Side-chain changes in a nanobody against a bacterial response regulator

The target is a DNA-binding response regulator from Actinomycetota, possibly only part of the full protein. The site is a largely helical surface with adjoining loops and strands, where exposed nonpolar side chains lie among polar and charged ones. Every structure and outcome here is a computed prediction, and none has been measured.

Target sequence: MAGVLRVLIAEDETDLADSLAEGLRAERHVVEVAYDGASALTFTEVFSFDVILLDRDLPLLSGDSVCRALTALRYPARIIMLTAASLPGASVEGLDLGADDYITKPFGFDDLLARLRAIERRQAGTALDVTWRDLSLDSAARRVTRSGRPVDLAPKEFDCLRVLLASAGRVVPFSEFADRVWPADSEPSRGAVKAVIHSLRRKLGQPDPLETQHGLGYRLGQP

Starting nanobody sequence: QVQLQESGGGLVQAGGSLRLSCAASGRTSGAALMGWFRQAPGTEREFVAAILLLLRATYYADSVKGRFTISIDKAKNTVYLQMNSLKPEDTAVYYCAAWQVTGGGRVESYWGQGTQVTVSS

A model of the two together, with the target as the first chain:
Amino acid sequence: MAGVLRVLIAEDETDLADSLAEGLRAERHVVEVAYDGASALTFTEVFSFDVILLDRDLPLLSGDSVCRALTALRYPARIIMLTAASLPGASVEGLDLGADDYITKPFGFDDLLARLRAIERRQAGTALDVTWRDLSLDSAARRVTRSGRPVDLAPKEFDCLRVLLASAGRVVPFSEFADRVWPADSEPSRGAVKAVIHSLRRKLGQPDPLETQHGLGYRLGQP
Amino acid sequence: QVQLQESGGGLVQAGGSLRLSCAASGRTSGAALMGWFRQAPGTEREFVAAILLLLRATYYADSVKGRFTISIDKAKNTVYLQMNSLKPEDTAVYYCAAWQVTGGGRVESYWGQGTQVTVSS
């Protein structure tokens, strides 16, 4: 399960967007596609992504506007702007907007993969503690506490909680649990995911920190 | 299906104010983003303002920032656009739109039929 990333592709050229999605899914990444800026923002409102590939020239709401919005929210994804070949003297507006990287179209798929691998390595090296409200998780020790008290979780329960905590109150879809927590070839049912979440809820106790988002998945709820 | 109904358009003198309303009905529980777009004759539809419904964050086109305010009344499922210091270039048909994440994680958009705003000199 070598470093599954949750990637949002925001690109209005459907052939390019769909080809990128297919290629990244073949590399075992979880990919969503938005064909306009409003759809991209909608995805980020609901779900947590590790990486956003963001075309600057999107219909309805420009990529620059999306980047400004996500930066103002301190959205935790790495933002890679996709740009057309620049006119001479074009500014680094994406850098001013808080983007983490830029790729000029056309670009090689291998170049994109190399950048994603660098992001994956950086994330793996920094995941020592995750804390959200009264929950605390130490990935290296595989230890969970609630309000300072140890919670004894089975391996899949721990991994589900880790994904929930990493999403910081956004929805984790059923497919993300399947992809990040179960072996790559297992294809667990929604029922199997629900059973693990049910057991996790029971062990975390009251008040229940999890909310069901019907038809979508689960989130850490709360004020 | 989400259905959107705009109201509040009309004729107003430059410098005046209008308040647009967008009432949402139907399956609104999955709505995550609502906004206003406008289109003048011979132009493309352009973004005006949006609100993220879960985070309550608001966004504005540069041309309206400081003059327009988007807000929501959750009890009425209604989004408002307060338009102050109106200029003739604000003349357009204003459309309300909503984006929703449906089952399966897909994003669907819904649009109102539009309401005319005319700003005279």
């Amino acid at each position: 399960m070598a470093g599954v990333l949750r990637v949002l592709i925001a690109e209005d050229e459907t052939d390019l967007a769909d080809s990128l999605a297919e290629g990244l899914r073949a590399e075992r990444h979880v990919v969503e596609v938005a064909y306009d800026g409003a759809s991209a923002l909608t995805f980020t409102e609901v779900f947590s992504f590790d990486v956003i590939l963001l075309d600057r020239d999107l219909p309805l709401l420009s990529g620059d506007s999306v980047c400004r919005a996500l930066t103002a929210l301190r959205y935790p994804a790495r933002i890679i702007m996709l740009t057309a070949a620049s006119l001479p003297g074009a500014s680094v507006e994406g850098l001013d907007l808080g983007a983490d990287d830029y790729i000029t179209k056309p670009f090689g798929f291998d170049d994109l993969l190399a950048r994603l691998r660098a992001i994956e390595r950086r994330q793996a090296g920094t995941a020592l503690d995750v804390t959200w409200r009264d929950l605390s998780l130490d990935s290296a020790a595989r230890r969970v506490t609630r309000s300072g008290r140890p919670v004894d979780l089975a391996p899949k329960e721990f991994d589900c909680l880790r994904v929930l905590l990493a999403s910081a109150g956004r929805v984790v879809p059923f497919s993300e649990f399947a992809d990040r927590v179960w072996p790559a070839d297992s294809e667990p049912s929604r029922g199997a995911v629900k059973a693990v979440i049910h057991s996790l809820r029971r062990k975390l106790g009251q008040p229940d920190p999890l909310e069901t988002q019907h038809g979508l998945g689960y989130r850490l709820g709360q004020p | 299906q989400v259905q959107l109904q705009e109201s509040g358009g009309g004729l107003v003198q430059a410098g005046g104010s209008l308040r647009l309303s967008c009432a949402a009905s139907g399956r609104t529980s999955g709505a995550a983003l609502m906004g206003w777009f406008r289109q003048a004759p011979g132009t493309e539809r352009e973004f005006v303002a949006a609100i993220l419904l879960l985070l309550r964050a608001t966004y504005y086109a540069d041309s309206v920032k400081g003059r327009f305010t988007i807000s929501i009344d959750k009890a009425k499922n209604t989004v408002y656009l307060q338009m102050n210091s109106l200029k003739p270039e604000d003349t357009a048909v204003y459309y309300c739109a909503a984006w929703q994440v449906t089952g399966g994680g897909r994003v669907e958009s819904y649009w109102g039929q539009g309401t005319q705003v005319t700003v005279s000199s």

Residues are numbered sequentially along each chain, not by an antibody scheme. In the starting model, binder Leu33 in CDR1 and Trp99 in CDR3 meet target Ala38, while CDR2 gathers around target Glu45 and Leu73. Binder framework residues Phe37, Phe47 and Trp111 cover target Leu60 and Leu61. Each variant changes the binder and is compared with the reference, the best design so far, which at first is the starting nanobody.

Predicted binding strength for the Leu33→Asn, Val101→Ala variant is far lower than for the reference. Asn33 trades packing on target Ala38 for hydrogen bonds to target Thr42 and Glu45, and binder Ala32 loses contact with that glutamate. In CDR3, the shorter Ala101 keeps target Val46 and Leu216 but no longer reaches target Phe47. The hydrogen bonds probably fail to repay the lost nonpolar contact, although the two changes cannot be separated.

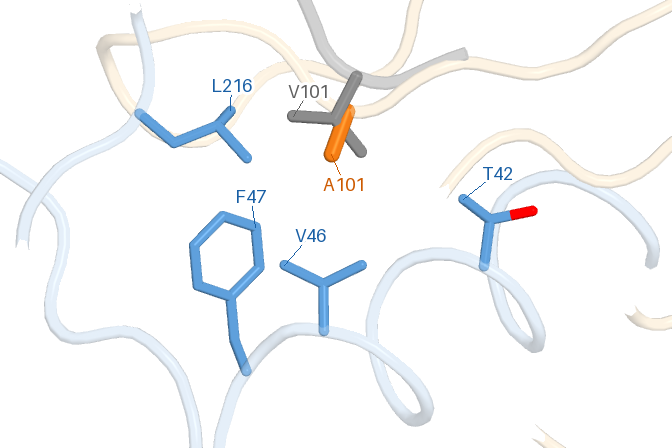
Val101→Ala near target Thr42, Val46, Phe47 and Leu216, with the old side chain gray, the new one orange and target residues blue. Dashes in these pictures mark polar contacts in a single prediction; the text counts only contacts that most of the models share.

With Leu54→Tyr and Gly103→Ser, predicted affinity for the target is maintained. Tyr54 in CDR2 keeps both the packing and the backbone hydrogen bond to target Glu45, a bond that needs no particular side chain. Ser103 in CDR3, like the glycine, only grazes the target near Gly215. The reference stays as it is.

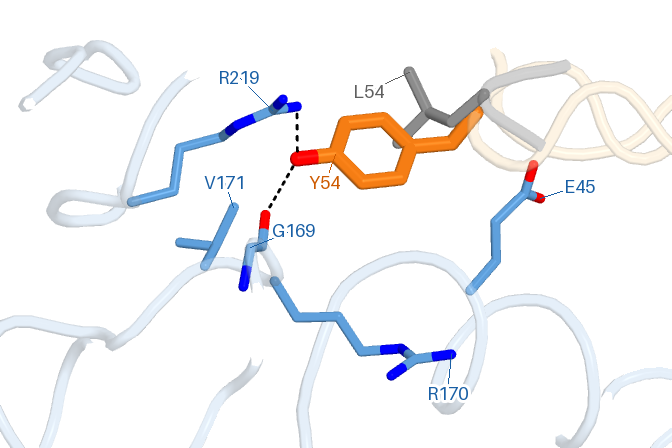
Leu54→Tyr beside target Glu45, Gly169, Arg170, Val171 and Arg219.

Against the reference, Leu33→Asn with Tyr59→Asn is predicted to bind much more weakly. The variant cannot be placed reliably on the target, so its contacts are unknown. In the reference, Leu33 rests on target Ala38 and Tyr59 of CDR2 on target Ala69, and small polar amides are plausibly poor substitutes on such nonpolar surfaces.

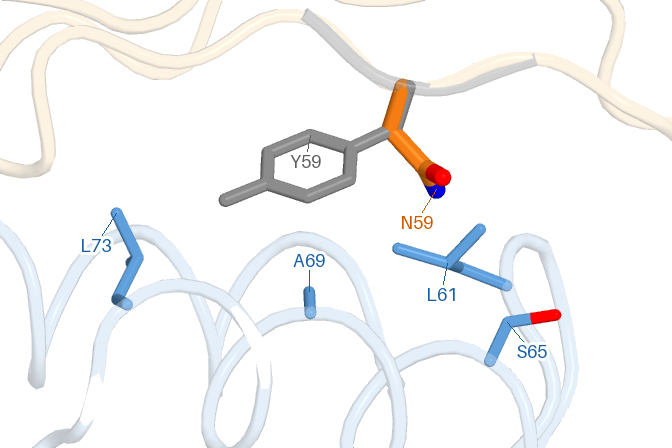
Tyr59→Asn, laid onto the earlier design's pose, near target Leu61, Ser65, Ala69 and Leu73.

Modelled binding strength for the Leu33→Arg, Val107→Leu variant falls far below that of the reference. Again no dependable binding orientation emerges. Arginine brings a long, charged side chain to the position facing target Ala38, and leucine adds bulk where Val107 of CDR3 fits against target Ser39, Thr42 and Phe43. Either could be responsible, though the repeated losses suggest that binder position 33 prefers a nonpolar residue.

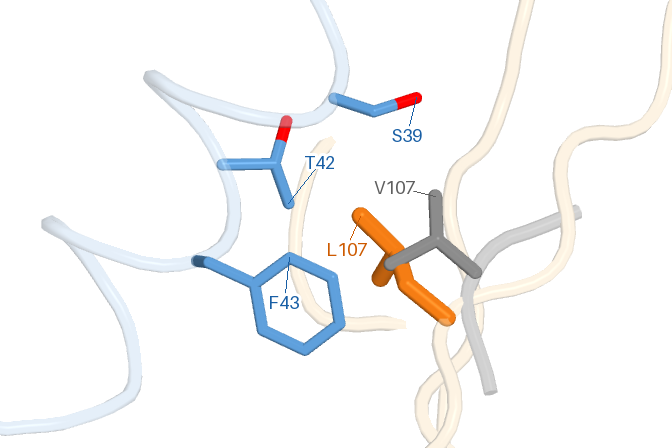
Val107→Leu with target Ser39, Thr42 and Phe43.

The Leu53→Gln, Leu54→Asp variant's computed affinity is essentially unchanged. Binder position 53 only brushes target Glu45 with either side chain. Asp54 gives up packing on that glutamate and sets a like charge near it, but keeps the backbone hydrogen bond. Exposure to water may soften the repulsion. Neither change is kept.

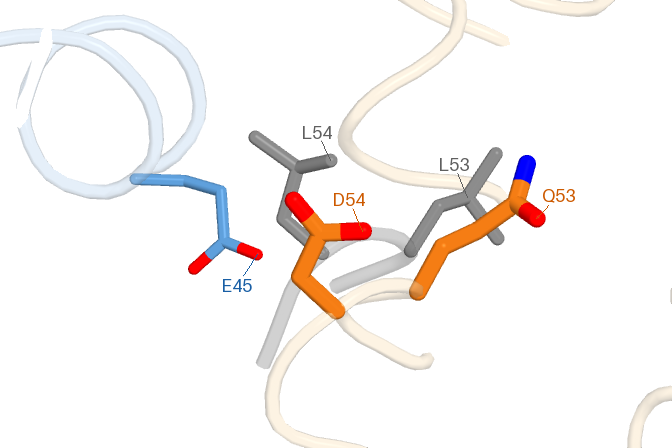
Leu54→Asp and Leu53→Gln beside target Glu45.

Compared with the reference, Ala32→Glu with Gly105→Lys is equivalent in predicted binding. The binder's new Glu32 lies against target Thr42 and Val46 as well as Glu45. Lys105 in CDR3 replaces a glycine that hardly reached the target, packing on target Glu32 and Phe47 and forming a salt bridge with the former. The added contacts bring no net gain, perhaps because charged groups must shed water to make them, and the starting design remains the reference.

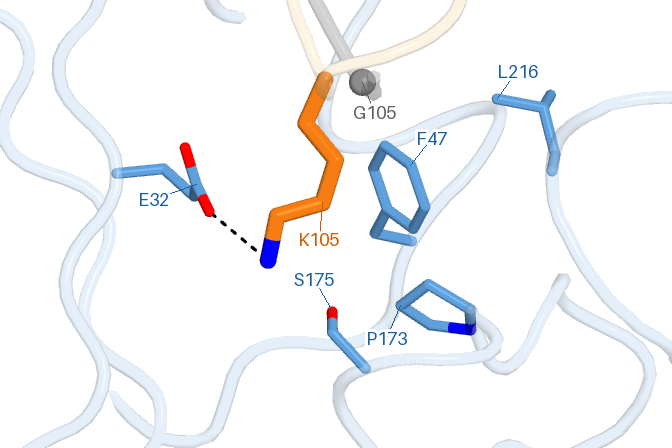
Gly105→Lys among target Glu32, Phe47, Pro173, Ser175 and Leu216.

Binding strength for the Leu52→Pro variant is predicted to be higher than for the reference. Proline lies against target Glu45 as leucine did, and the differences appear around it. Binder Leu33 moves from target Ala38 to Leu41 and Thr42, and binder Ala31 gains target Val46. Meanwhile target Glu45 loses its contact with binder Ala32 and its hydrogen bond to the Leu54 backbone. The compact, rigid proline may shape CDR2 so that neighbouring CDR1 seats better. This variant becomes the reference.

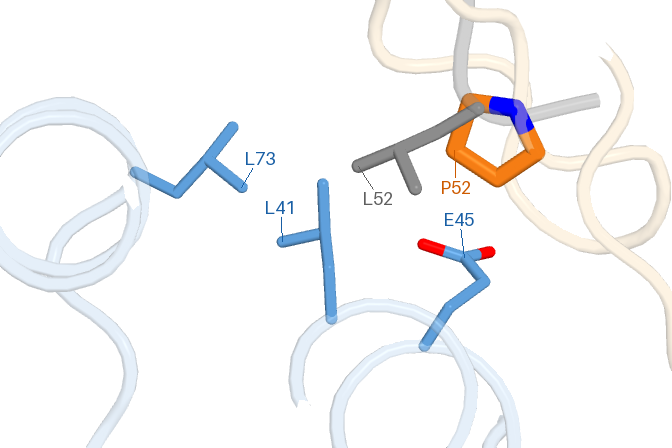
Leu52→Pro near target Leu41, Glu45 and Leu73.

The Leu54→Phe variant's predicted affinity for the target decreases. In the new reference, Leu54 touches target Val46 and Arg219, whereas phenylalanine keeps only the arginine. Binder Ala31, Leu33 and Leu55 also lose their contacts with target Val46, Thr42 and Arg170, respectively. Tyrosine and aspartate were tolerated here earlier, so Pro52 may have put this position in a setting less able to accommodate a rigid ring.

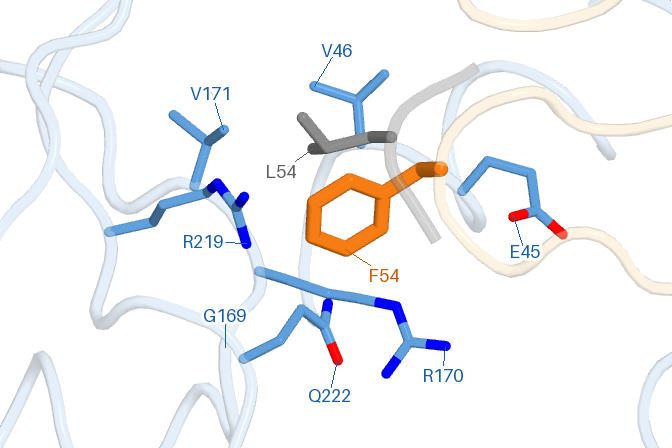
Leu54→Phe with nearby target residues including Glu45, Val46, Arg170 and Arg219.

Set against the reference, Pro52→Ser with Val107→Ala gives weaker modelled binding. Ser52 hydrogen-bonds to target Glu45, and Ala107 retains target Ser39 and Phe43 while adding Thr42. However, the binder shifts, gaining framework contacts with target Leu61 and Ser62 but losing the CDR1 contacts that arrived with proline. This fits a shaping role for Pro52, though the alanine may contribute.

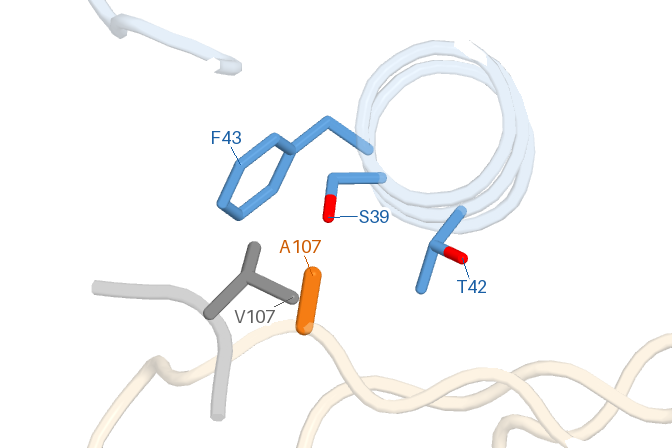
Val107→Ala facing target Ser39, Thr42 and Phe43.

Computed binding strength for the Trp99→Arg variant is far lower than for the reference. Arginine still lies on target Ala38 and Thr42 and adds a hydrogen bond to target Ser39, but binder Ala31 and Leu33 let go of target Val46 and Thr42. As the only change, it accounts for the loss. A likely reason is that a charged group is costly to bury where a broad aromatic ring covered the helix.

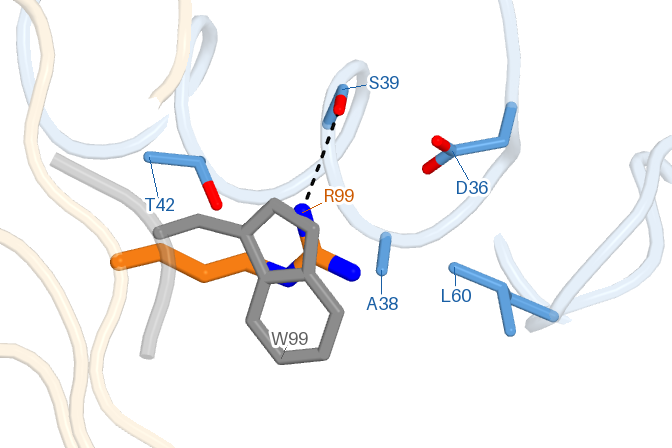
Trp99→Arg among target Asp36, Ala38, Ser39, Thr42 and Leu60.

For the Leu55→Phe, Trp99→Phe variant, expected affinity holds steady. Phe55 in CDR2 rests on target Arg170 just as leucine did. Phe99 preserves the contacts with target Ala38 and Thr42 and also reaches target Leu60, which suggests that a smaller aromatic ring can serve here. With no clear gain, the reference keeps Leu55 and Trp99.

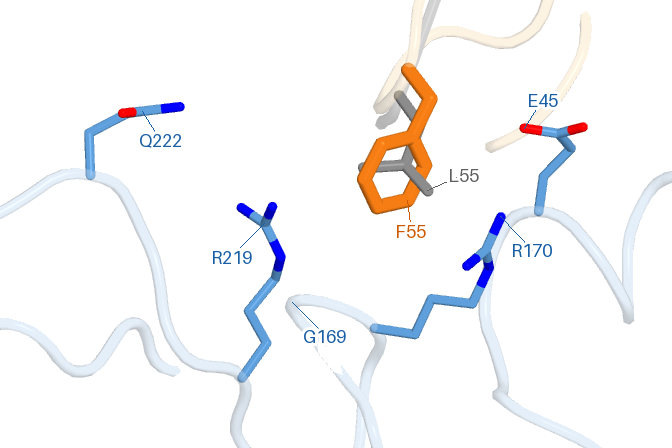
Leu55→Phe near target Glu45, Gly169, Arg170, Arg219 and Gln222.

Relative to the reference, Tyr59→Arg with Val101→Met is much weaker in predicted binding. Tyr59 spans target Leu41, Ala69 and Leu73, but arginine retains only Ala69. Met101 keeps the valine's partners and adds target Phe43, while CDR1 loses contact with target Val46 and Thr42. Lost packing on the target leucines is a plausible cause, though crowding by the longer methionine cannot be excluded.

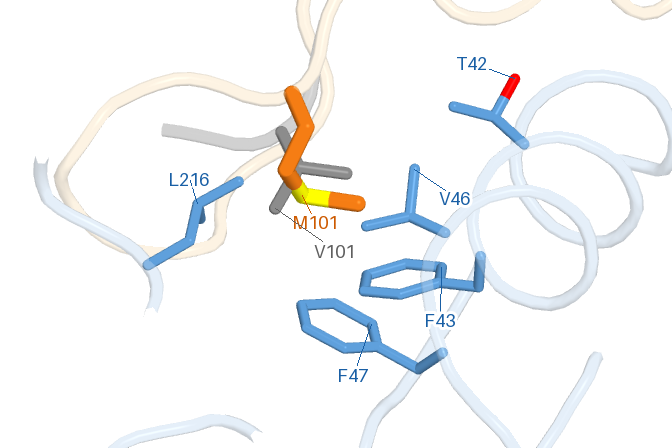
Val101→Met among target Thr42, Phe43, Val46, Phe47 and Leu216.

Predicted binding strength for the Gly30→Leu, Trp99→Gly variant lies far below that of the reference. Position 30 in CDR1 remains at the fringe of the interface. Gly99, lacking a side chain, loses target Ala38 and scarcely meets Thr42. The binder shifts, and its Phe37 and Ala57 part from target Leu60 and Leu73. Removal of the ring is the likelier cause, in keeping with the other changes at position 99.

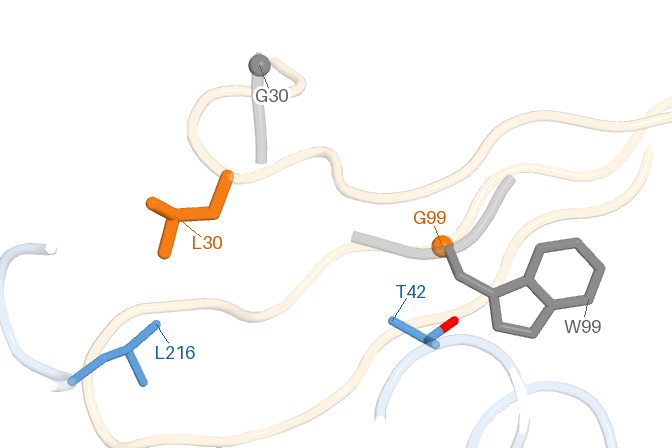
Trp99→Gly and Gly30→Leu near target Thr42 and Leu216, with the old binder laid onto the new pose.

The Tyr59→Lys, Gly103→Thr variant's modelled affinity drops sharply. Its placement is too uncertain for contacts to be read. Lysine, like arginine before it, substitutes a flexible, charged chain for the ring covering target Leu41, Ala69 and Leu73. Gly103 only skims target Gly215 and Leu216, and serine was tolerated there, so suspicion falls mainly on Lys59, without proof.

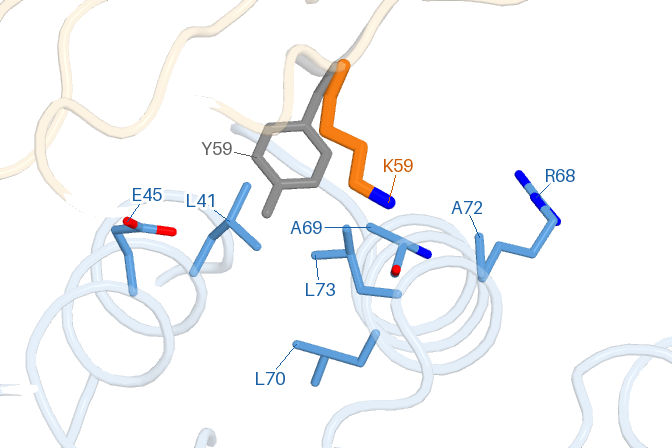
Tyr59→Lys, laid onto the earlier design's pose, with target residues including Leu41, Glu45, Ala69 and Leu73.

Against the reference, Gly103→Pro with Gly105→His is predicted to bind more strongly. Both glycines made only glancing contact. Now Pro103 sits on target Gly215, and His105 packs against target Glu32, Phe47 and Pro173, with a hydrogen bond to the glutamate. Binder Val101 also gains target Phe43. Replacing flexible glycines may steady CDR3 while filling space at the interface, but neither change can be credited alone. Both are carried forward.

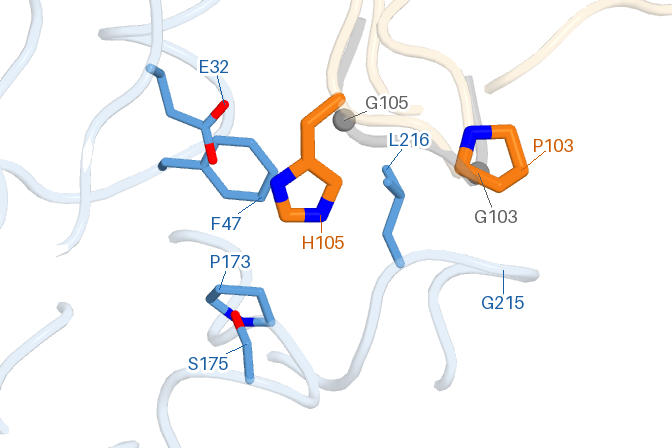
Gly105→His and Gly103→Pro near target Glu32, Phe47, Pro173, Ser175, Gly215 and Leu216.

The best design overall combines Leu52→Pro, Gly103→Pro and Gly105→His. It is predicted to bind far better than the starting nanobody, and its interface is modelled with confidence.

Final sequence: QVQLQESGGGLVQAGGSLRLSCAASGRTSGAALMGWFRQAPGTEREFVAAIPLLLRATYYADSVKGRFTISIDKAKNTVYLQMNSLKPEDTAVYYCAAWQVTPGHRVESYWGQGTQVTVSS

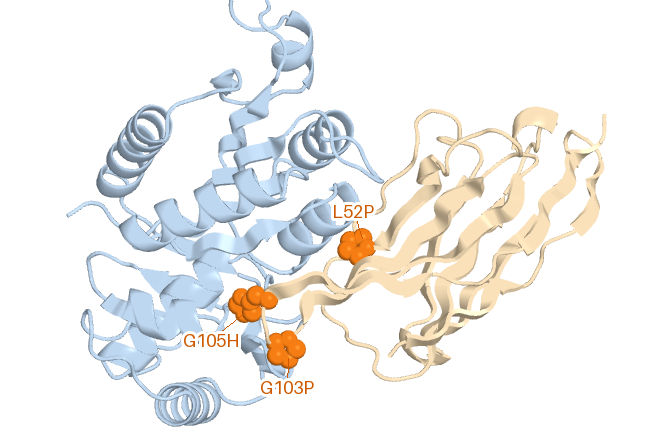
The whole final complex, with the target pale blue, the binder pale orange and the side chains that differ from the start as orange spheres.

For this target, the predictions favor a binder that covers the helices with nonpolar and aromatic side chains. They favor an aromatic ring at binder position 99, tryptophan or phenylalanine, over target Ala38 and Thr42. On the evidence of paired changes, they also favor keeping binder Leu33 against target Leu41 and Thr42, and binder Tyr59 across target Leu41, Ala69 and Leu73, where in the final model it also hydrogen-bonds to target Glu45. Binder Val101 and Val107 around target Phe43, and the framework aromatics on target Leu60 and Leu61, complete this surface, though their individual contributions are untested.

Around that core, the predictions favor proline at binder position 52, and Pro103 together with His105 reaching toward target Gly215 and Glu32. Binder positions 53 and 55 appear more permissive, whereas leucine is preferred to phenylalanine at 54 once Pro52 is present. They disfavor charged or small polar residues at binder positions 33 and 59, and arginine or glycine at 99. In these models, a new hydrogen bond or salt bridge is no assurance of improvement, least of all when it comes at the expense of nonpolar packing.